The starting design is a nanobody (VHH) that lies along a helix of its target, a Na+-translocating membrane potential-generating system MpsC domain-containing protein from Bacteria candidate phyla.

Target sequence, possibly a single domain: MMTKGQAEAKIGEIFVKYEKRDTGLGAAEVKAYFIKDAVYVRMKGVLTHQEKTLSETKDGRFEIKILRAKQLDISRGALVKEIEEALKAKVMSVHTDISGNTGDRVFVLVMDKIIDTGF

Starting design: QVQLQESGGGLVQAGGSLRLSCAASGTIFRLKAFGWYRQAPGKERELVAGIINVGSIEYADSVKGRFTISRDNAKNTVYLQMNSLKPEDTAVYYCAVPDYRSVNSYDLDKYWGQGTQVTVSS

Computed backbone of the complex, before any changes:
Amino acid sequence: MMTKGQAEAKIGEIFVKYEKRDTGLGAAEVKAYFIKDAVYVRMKGVLTHQEKTLSETKDGRFEIKILRAKQLDISRGALVKEIEEALKAKVMSVHTDISGNTGDRVFVLVMDKIIDTGF
Amino acid sequence: QVQLQESGGGLVQAGGSLRLSCAASGTIFRLKAFGWYRQAPGKERELVAGIINVGSIEYADSVKGRFTISRDNAKNTVYLQMNSLKPEDTAVYYCAVPDYRSVNSYDLDKYWGQGTQVTVSS
Repeated sequence: MMTKGQAEAKIGEIFVKYEKRDTGLGAAEVKAYFIKDAVYVRMKGVLTHQEKTLSETKDGRFEIKILRAKQLDISRGALVKEIEEALKAKVMSVHTDISGNTGDRVFVLVMDKIIDTGF
Repeated sequence: QVQLQESGGGLVQAGGSLRLSCAASGTIFRLKAFGWYRQAPGKERELVAGIINVGSIEYADSVKGRFTISRDNAKNTVYLQMNSLKPEDTAVYYCAVPDYRSVNSYDLDKYWGQGTQVTVSS
């Protein structure tokens, strides 16, 4: 039987897996937290070398957000399915952003039930 | 297939306003980025304003405070409100969306509209 922290770490590993699949590069750090009916995930160090160069201008930072929106649109179904199987809960909505200035990518997944208890 | 149709361009006096529209047909784009770009004669195409998912918005420094991007997801339409227009805003304005049908997540290819001319006279 997994602890809450072990379950949170498993969710973080799923997100890093998809980051690696999408960019060829994982994250320097990942943290996942269950908070009532939500999963919060923060990944640090996710910008590729090309993206770090792009981040020096506003045009480039917009292009980074375009690339990451495209990656999520392509991978959403598979990512969501793995999260739902791991948590035995449905994902109701996905909220995400990336900062070209800091290299942080954040997700909030709203679930159909409380997930931070029962461990 | 995504199709984009720009409208709302025209001739306007300096200091005037125009509102551009870009109607997208095909797949609903509630989670997709839209961008307005412009190309003046002899210049490269540049980003003017972009909107990324629910409220993440970017503007070129040259238009910040004067232009406002918005969208109406129900109509699958994105807008560019252009106020306090200057002669240097004269350009063909294009809307664009990423090509989300590509399996390559690093592909920056976009679907482009045909453009709408904006001419700002002195």

Residues are numbered sequentially along each chain, without an antibody scheme. Every structure here is a computed model, and whether a change strengthens or weakens binding is also judged by computation, not measurement.

The binder's Leu47, Ile52 and Glu58 gather around target Phe62. From CDR3, Tyr100 rests against target Lys70 and Asp73, Leu108 meets Leu67, and Ser105 and Tyr106 hydrogen-bond to the target backbone at Asp22 and Thr23. Binder Asp61 forms a salt bridge with target Lys58, while binder Lys110 and Tyr37 both engage Glu63. Each design is built on and compared with the best so far, called the parent.

Asn53Ser with Leu108Ile is predicted to be unfavorable for binding. In the parent, Asn53 in CDR2 only grazes target Thr96, and Leu108 in CDR3 packs against Leu67. Isoleucine branches closer to the backbone and may fit that spot less well, but the design has no reliable pose, and the two changes cannot be separated. Neither is kept.

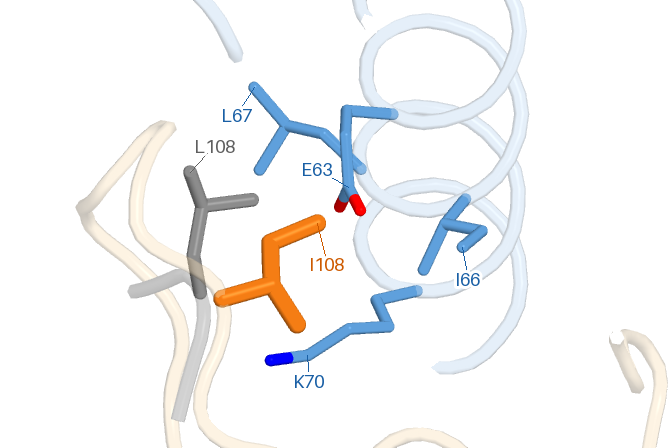
Leu108Ile near target Glu63, Ile66, Leu67 and Lys70, with the old side chain gray, the new one orange and target residues blue. Here and below, any dashes link polar atoms that lie close in one sampled model; the text counts only contacts that most of the models share.

With Ile57Thr, predicted affinity goes down. This CDR2 residue has no consistent contact with the target in the parent, and the changed design does not settle into a dependable pose. The contacts offer no explanation, and Ile57 stays.

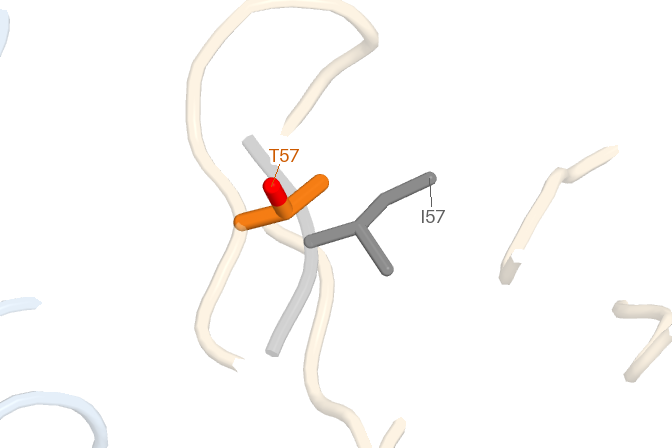
Ile57Thr, with no target residue close enough to be drawn.

Due to Ile52Asp and Asp107Gln together, the modelled interaction is undermined, and the binder's placement becomes uncertain. Ile52 in CDR2 lies against target Phe62 and Lys65, where burying a carboxylate beside an aromatic ring could be costly. Asp107 in CDR3 bonds to Lys70 through its backbone, which glutamine could also do. That makes position 52 the likelier cause, though this is an inference. Both changes are dropped.

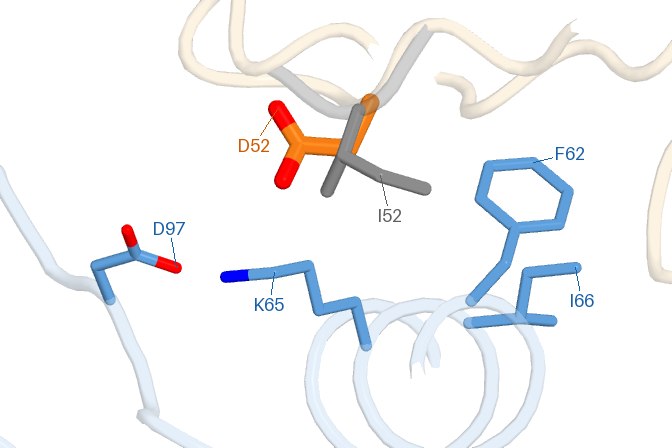
Ile52Asp laid onto the parent's pose, with target Phe62, Lys65, Ile66 and Asp97.

Ser56Gly with Tyr100Leu is expected to weaken binding, and no trustworthy pose emerges. Ser56 in CDR2 only brushes target Asp97, whereas Tyr100 spreads its ring against Lys70 and Asp73. Leucine offers less surface there and glycine can loosen a loop, so either could contribute. The parent stands.

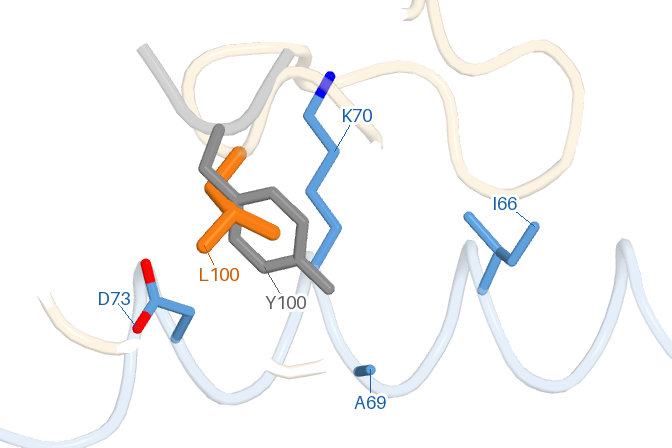
Tyr100Leu laid onto the parent's pose, with target Ile66, Ala69, Lys70 and Asp73.

With Asn53Ser and Pro98Leu, predicted affinity rises sharply and the binder shifts on the target. Pro98 in CDR3 hardly reaches target Ile66, but Leu98 packs against both Ile66 and Phe62. Ser53 has no stable contact. In the new pose, binder Ala33 also meets Ile66, Ser56 hydrogen-bonds to Asp97, and the Leu47 backbone bonds to Asp59. The binder gives up its bonds from Tyr37 to Glu63, Asp61 to Lys58, and the Asp99 backbone to Lys70. Better coverage of the hydrophobic patch is a plausible reason for the gain, although neither change is tested alone. This design becomes the parent.

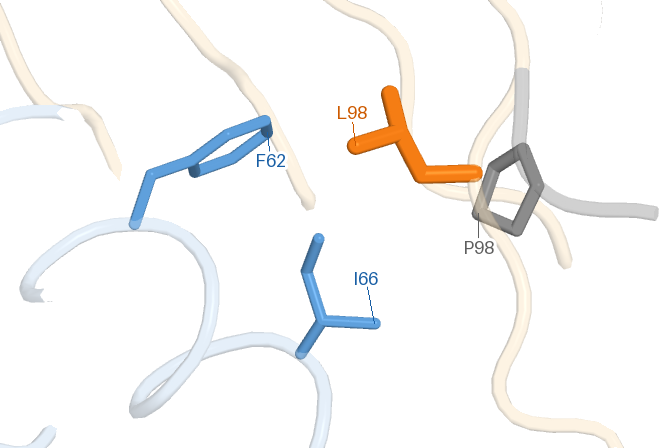
Pro98Leu with target Phe62 and Ile66, the earlier binder laid onto the new pose.

Due to Val103Pro, the predicted interaction is reinforced. Val103 in CDR3 touches target Leu67, Lys70, Gln71 and Ile74. Proline keeps only the Gln71 and Ile74 packing but adds a backbone hydrogen bond to Gln71, perhaps because its ring holds the loop in a suitable shape. Elsewhere, binder Glu58 and Asp61 gain salt bridges to target Lys65 and Arg61, respectively. These gains appear to outweigh binder Lys64 approaching the like-charged Arg61 and the loss of some packing by Ala60 and Leu98. Pro103 is carried forward.

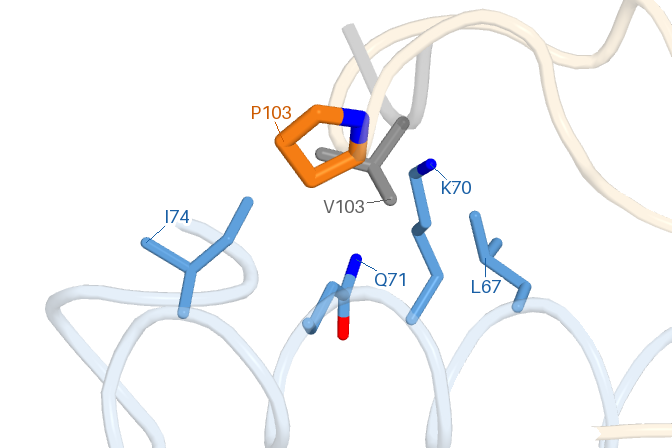
Val103Pro with target Leu67, Lys70, Gln71 and Ile74.

Glu58Trp is computed to be unfavorable for binding. The binder's Glu58, in CDR2, packs against target Phe62 and pairs with both Arg61 and Lys65. Tryptophan keeps Phe62, reaches target Lys58 and Asp59, and hydrogen-bonds to the Lys58 backbone. It cannot replace the salt bridges, however, and the one from binder Asp61 also goes. Charge pairing seems to matter more here than added bulk, so Glu58 remains.

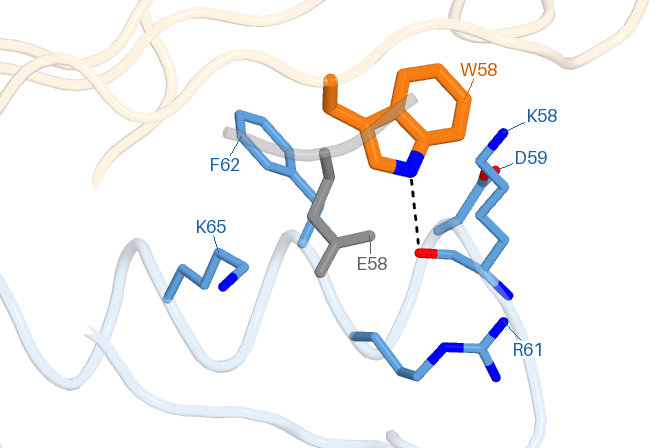
Glu58Trp with target Lys58, Asp59, Arg61, Phe62 and Lys65.

With Ile52Phe, predicted affinity falls steeply. In the parent, Ile52 sits against target Phe62, Lys65, Ile66 and Ala69, while the phenylalanine design has no convincing pose. A rigid ring is probably too large for a position already so close to the helix. The change is discarded.

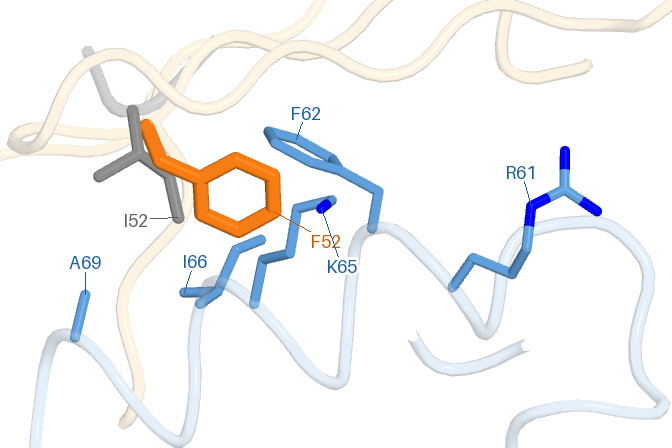
Ile52Phe laid onto the parent's pose, with target Arg61, Phe62, Lys65, Ile66 and Ala69.

Due to Leu98Ile and Asp99Ser, the modelled interaction is severely undermined. Ile98 keeps the contact with target Ile66 and adds Phe62, so the hydrophobic patch stays covered. Ser99, however, loses the salt bridge that Asp99 makes with Lys70, and neighboring Tyr100 loses both its packing and its hydrogen bond at Glu63. The missing charge is a likely cause, but isoleucine could also be reshaping CDR3. Neither change is retained.

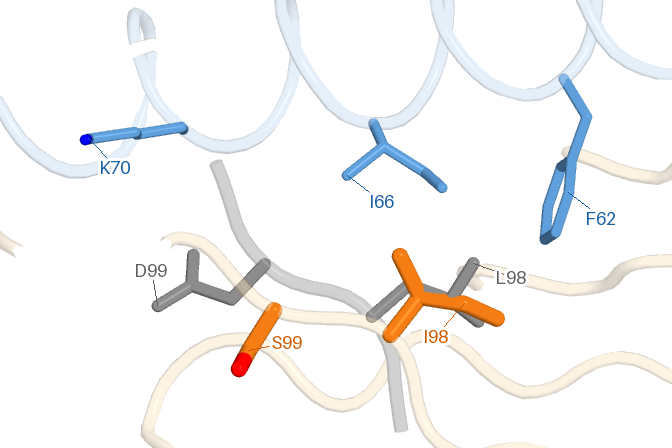
Leu98Ile and Asp99Ser with target Phe62, Ile66 and Lys70.

Lys110Glu is predicted to be strongly unfavorable for binding and leaves no reliable pose. Lys110 in CDR3 forms a salt bridge with target Glu63. Reversing the charge removes that attraction and would bring two carboxylates together, which probably accounts for the loss. Lys110 stays.

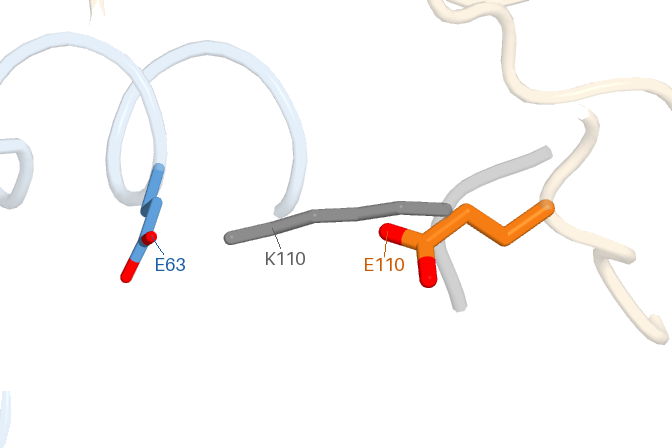
Lys110Glu laid onto the parent's pose, with target Glu63.

With Ser56Tyr, expected affinity drops. Ser56 packs against and hydrogen-bonds to Asp97 on a target strand. Tyrosine reaches further, touching Lys65, Thr96 and Asp97 and bonding instead to the Thr96 backbone. Meanwhile binder Glu58 loses its packing and salt bridge with Arg61, and binder Glu46 leaves target Lys58. The larger residue may gain local contact at the expense of the wider fit, and it is not adopted.

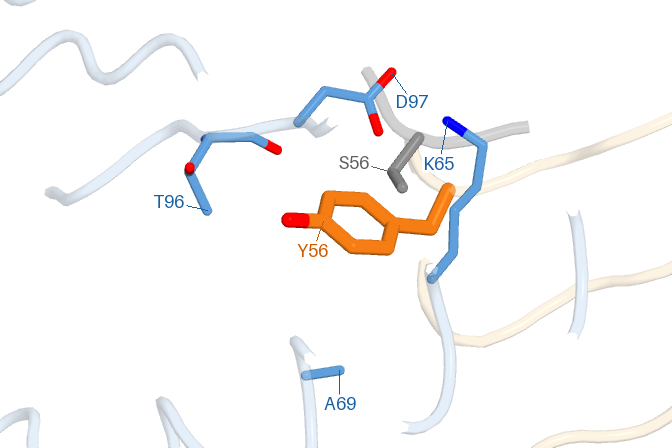
Ser56Tyr with target Lys65, Ala69, Thr96 and Asp97.

Due to Ile52Phe and Gly55Leu, the computed interaction is greatly weakened. Phe52 keeps only target Ala69, giving up Phe62, Lys65 and Ile66. Leu55 merely skims the target around Thr96 and Asp97, much as glycine does. The binder also loses the bond from Ser56 to Asp97 and the bridge from Glu58 to Arg61. Since Ile52Phe alone fares similarly, it could explain the result without any effect from Gly55Leu. The parent is unchanged.

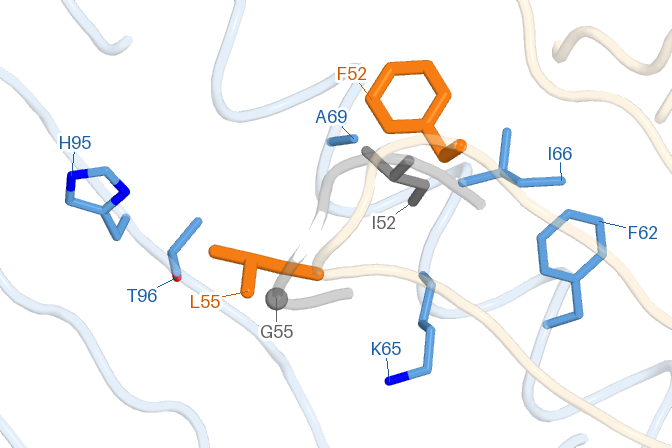
Ile52Phe and Gly55Leu with target Phe62, Lys65, Ile66, Ala69, His95 and Thr96.

Ile52Thr is predicted to be favorable for binding. Threonine is branched like isoleucine but smaller, and it keeps target Phe62, Lys65 and Ile66 while releasing Ala69. Binder Val54 now packs against Ala69 and Thr96, and Ser53 hydrogen-bonds to Asp73, although Ser56 loses its bond to Asp97. A compact, uncharged residue seems to let CDR2 settle against the target, which fits the losses with phenylalanine and with the aspartate-containing design. This becomes the parent.

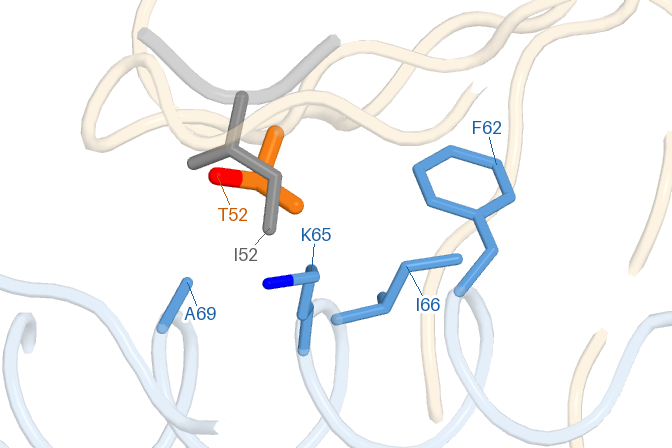
Ile52Thr with target Phe62, Lys65, Ile66 and Ala69.

With Gly50Met, predicted affinity is much lower, and the model cannot place the binder with confidence. Gly50 in CDR2 makes only glancing contact with target Phe62. What looks like a gap to fill may be room that the target's ring needs, so the glycine is kept.

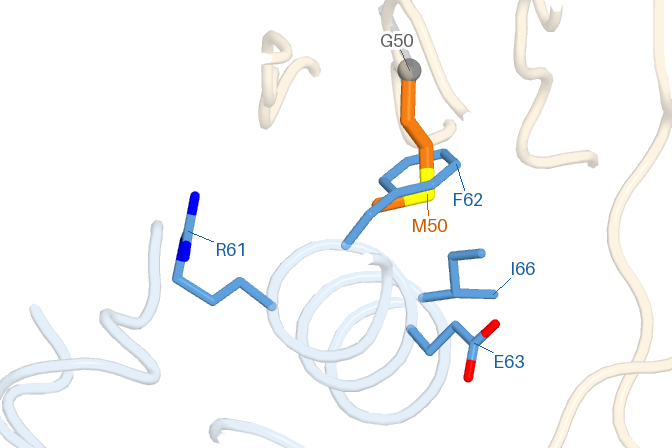
Gly50Met laid onto the parent's pose, with target Arg61, Phe62, Glu63 and Ile66.

Due to Ser53Phe, the modelled interaction is undermined. Phenylalanine trades the hydrogen bond with target Asp73 for packing against Ala69, Lys70 and Asp73. Nearby, binder Thr52 loses Phe62, Val54 loses Thr96, and Glu58 no longer packs against Arg61. The ring probably displaces CDR2, while a small hydroxyl suits the acidic partner. Ser53 remains.

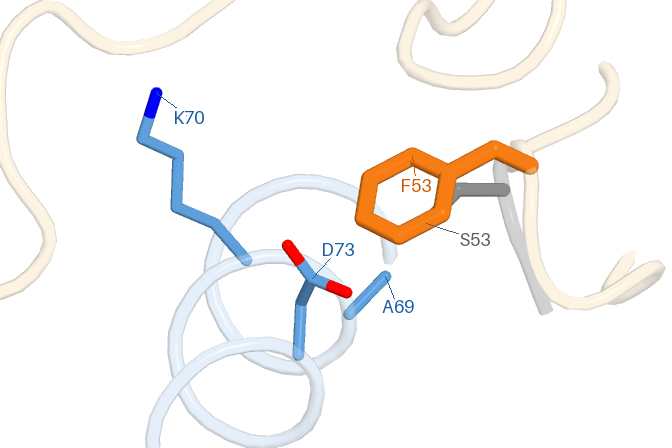
Ser53Phe with target Ala69, Lys70 and Asp73.

Ser53Asp with Leu108Tyr is expected to be highly unfavorable for binding. Asp53 loses the bond to target Asp73, which it may repel, and scarcely contacts Ala69. Leu108 packs against Glu63 and Ile66 in the parent, whereas Tyr108 stays on Glu63 and hydrogen-bonds to it but leaves Ile66. Binder Thr52 and Val54 again lose Phe62 and Thr96, and Ser56 regains its bond to Asp97. Either change could drive the loss, and neither is kept.

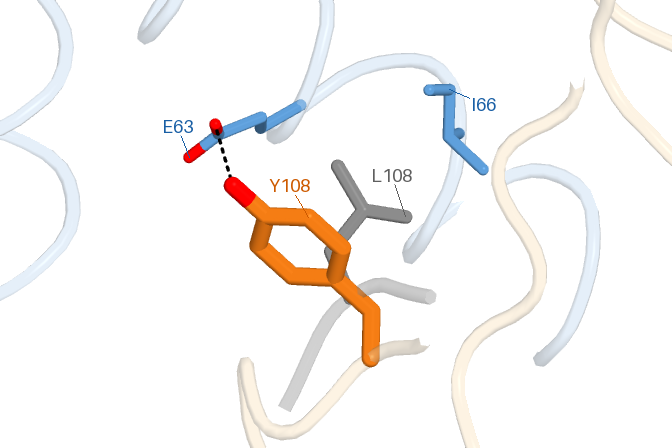
Leu108Tyr with target Glu63 and Ile66.

The best design overall carries Ile52Thr, Asn53Ser, Pro98Leu and Val103Pro. It is predicted to bind far better than the starting design, and its interface is modelled with confidence.

Final design: QVQLQESGGGLVQAGGSLRLSCAASGTIFRLKAFGWYRQAPGKERELVAGITSVGSIEYADSVKGRFTISRDNAKNTVYLQMNSLKPEDTAVYYCAVLDYRSPNSYDLDKYWGQGTQVTVSS

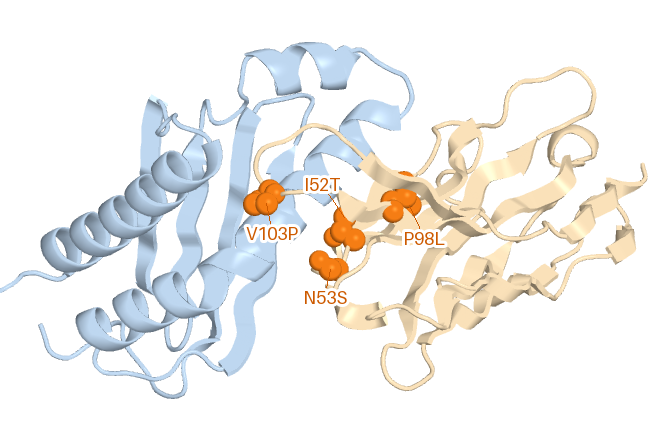
The final complex, with the target pale blue, the binder pale orange and the side chains that differ from the start as orange spheres.

On this target, the predictions favor close coverage of the helix face around Phe62 and Ile66. The binder supplies it with aliphatic side chains at Leu47, Leu98 and Leu108, small residues at Ala33 and Gly50, and a compact, uncharged Thr52. Further along the helix, Tyr100 spans target Glu63 to Lys70, and Pro103 fits against Gln71 and Ile74. Around this core, the models favor complementary charge: acidic binder residues at 58, for target Arg61 and Lys65, and at 99, for Lys70, and a basic one at 110, for Glu63. The evidence for Asp99, Tyr100, Leu98 and Leu108 is less direct because they are changed only in pairs. Small polar side chains suit binder positions 53 and 56, facing target Asp73 and Asp97.

The predictions argue against placing acidic residues opposite the target's own acids, giving up salt bridges for packing, and adding bulk to CDR2. Large side chains at 50, 52, 53, 56 and 58 all lower predicted binding, even where they make new contacts of their own.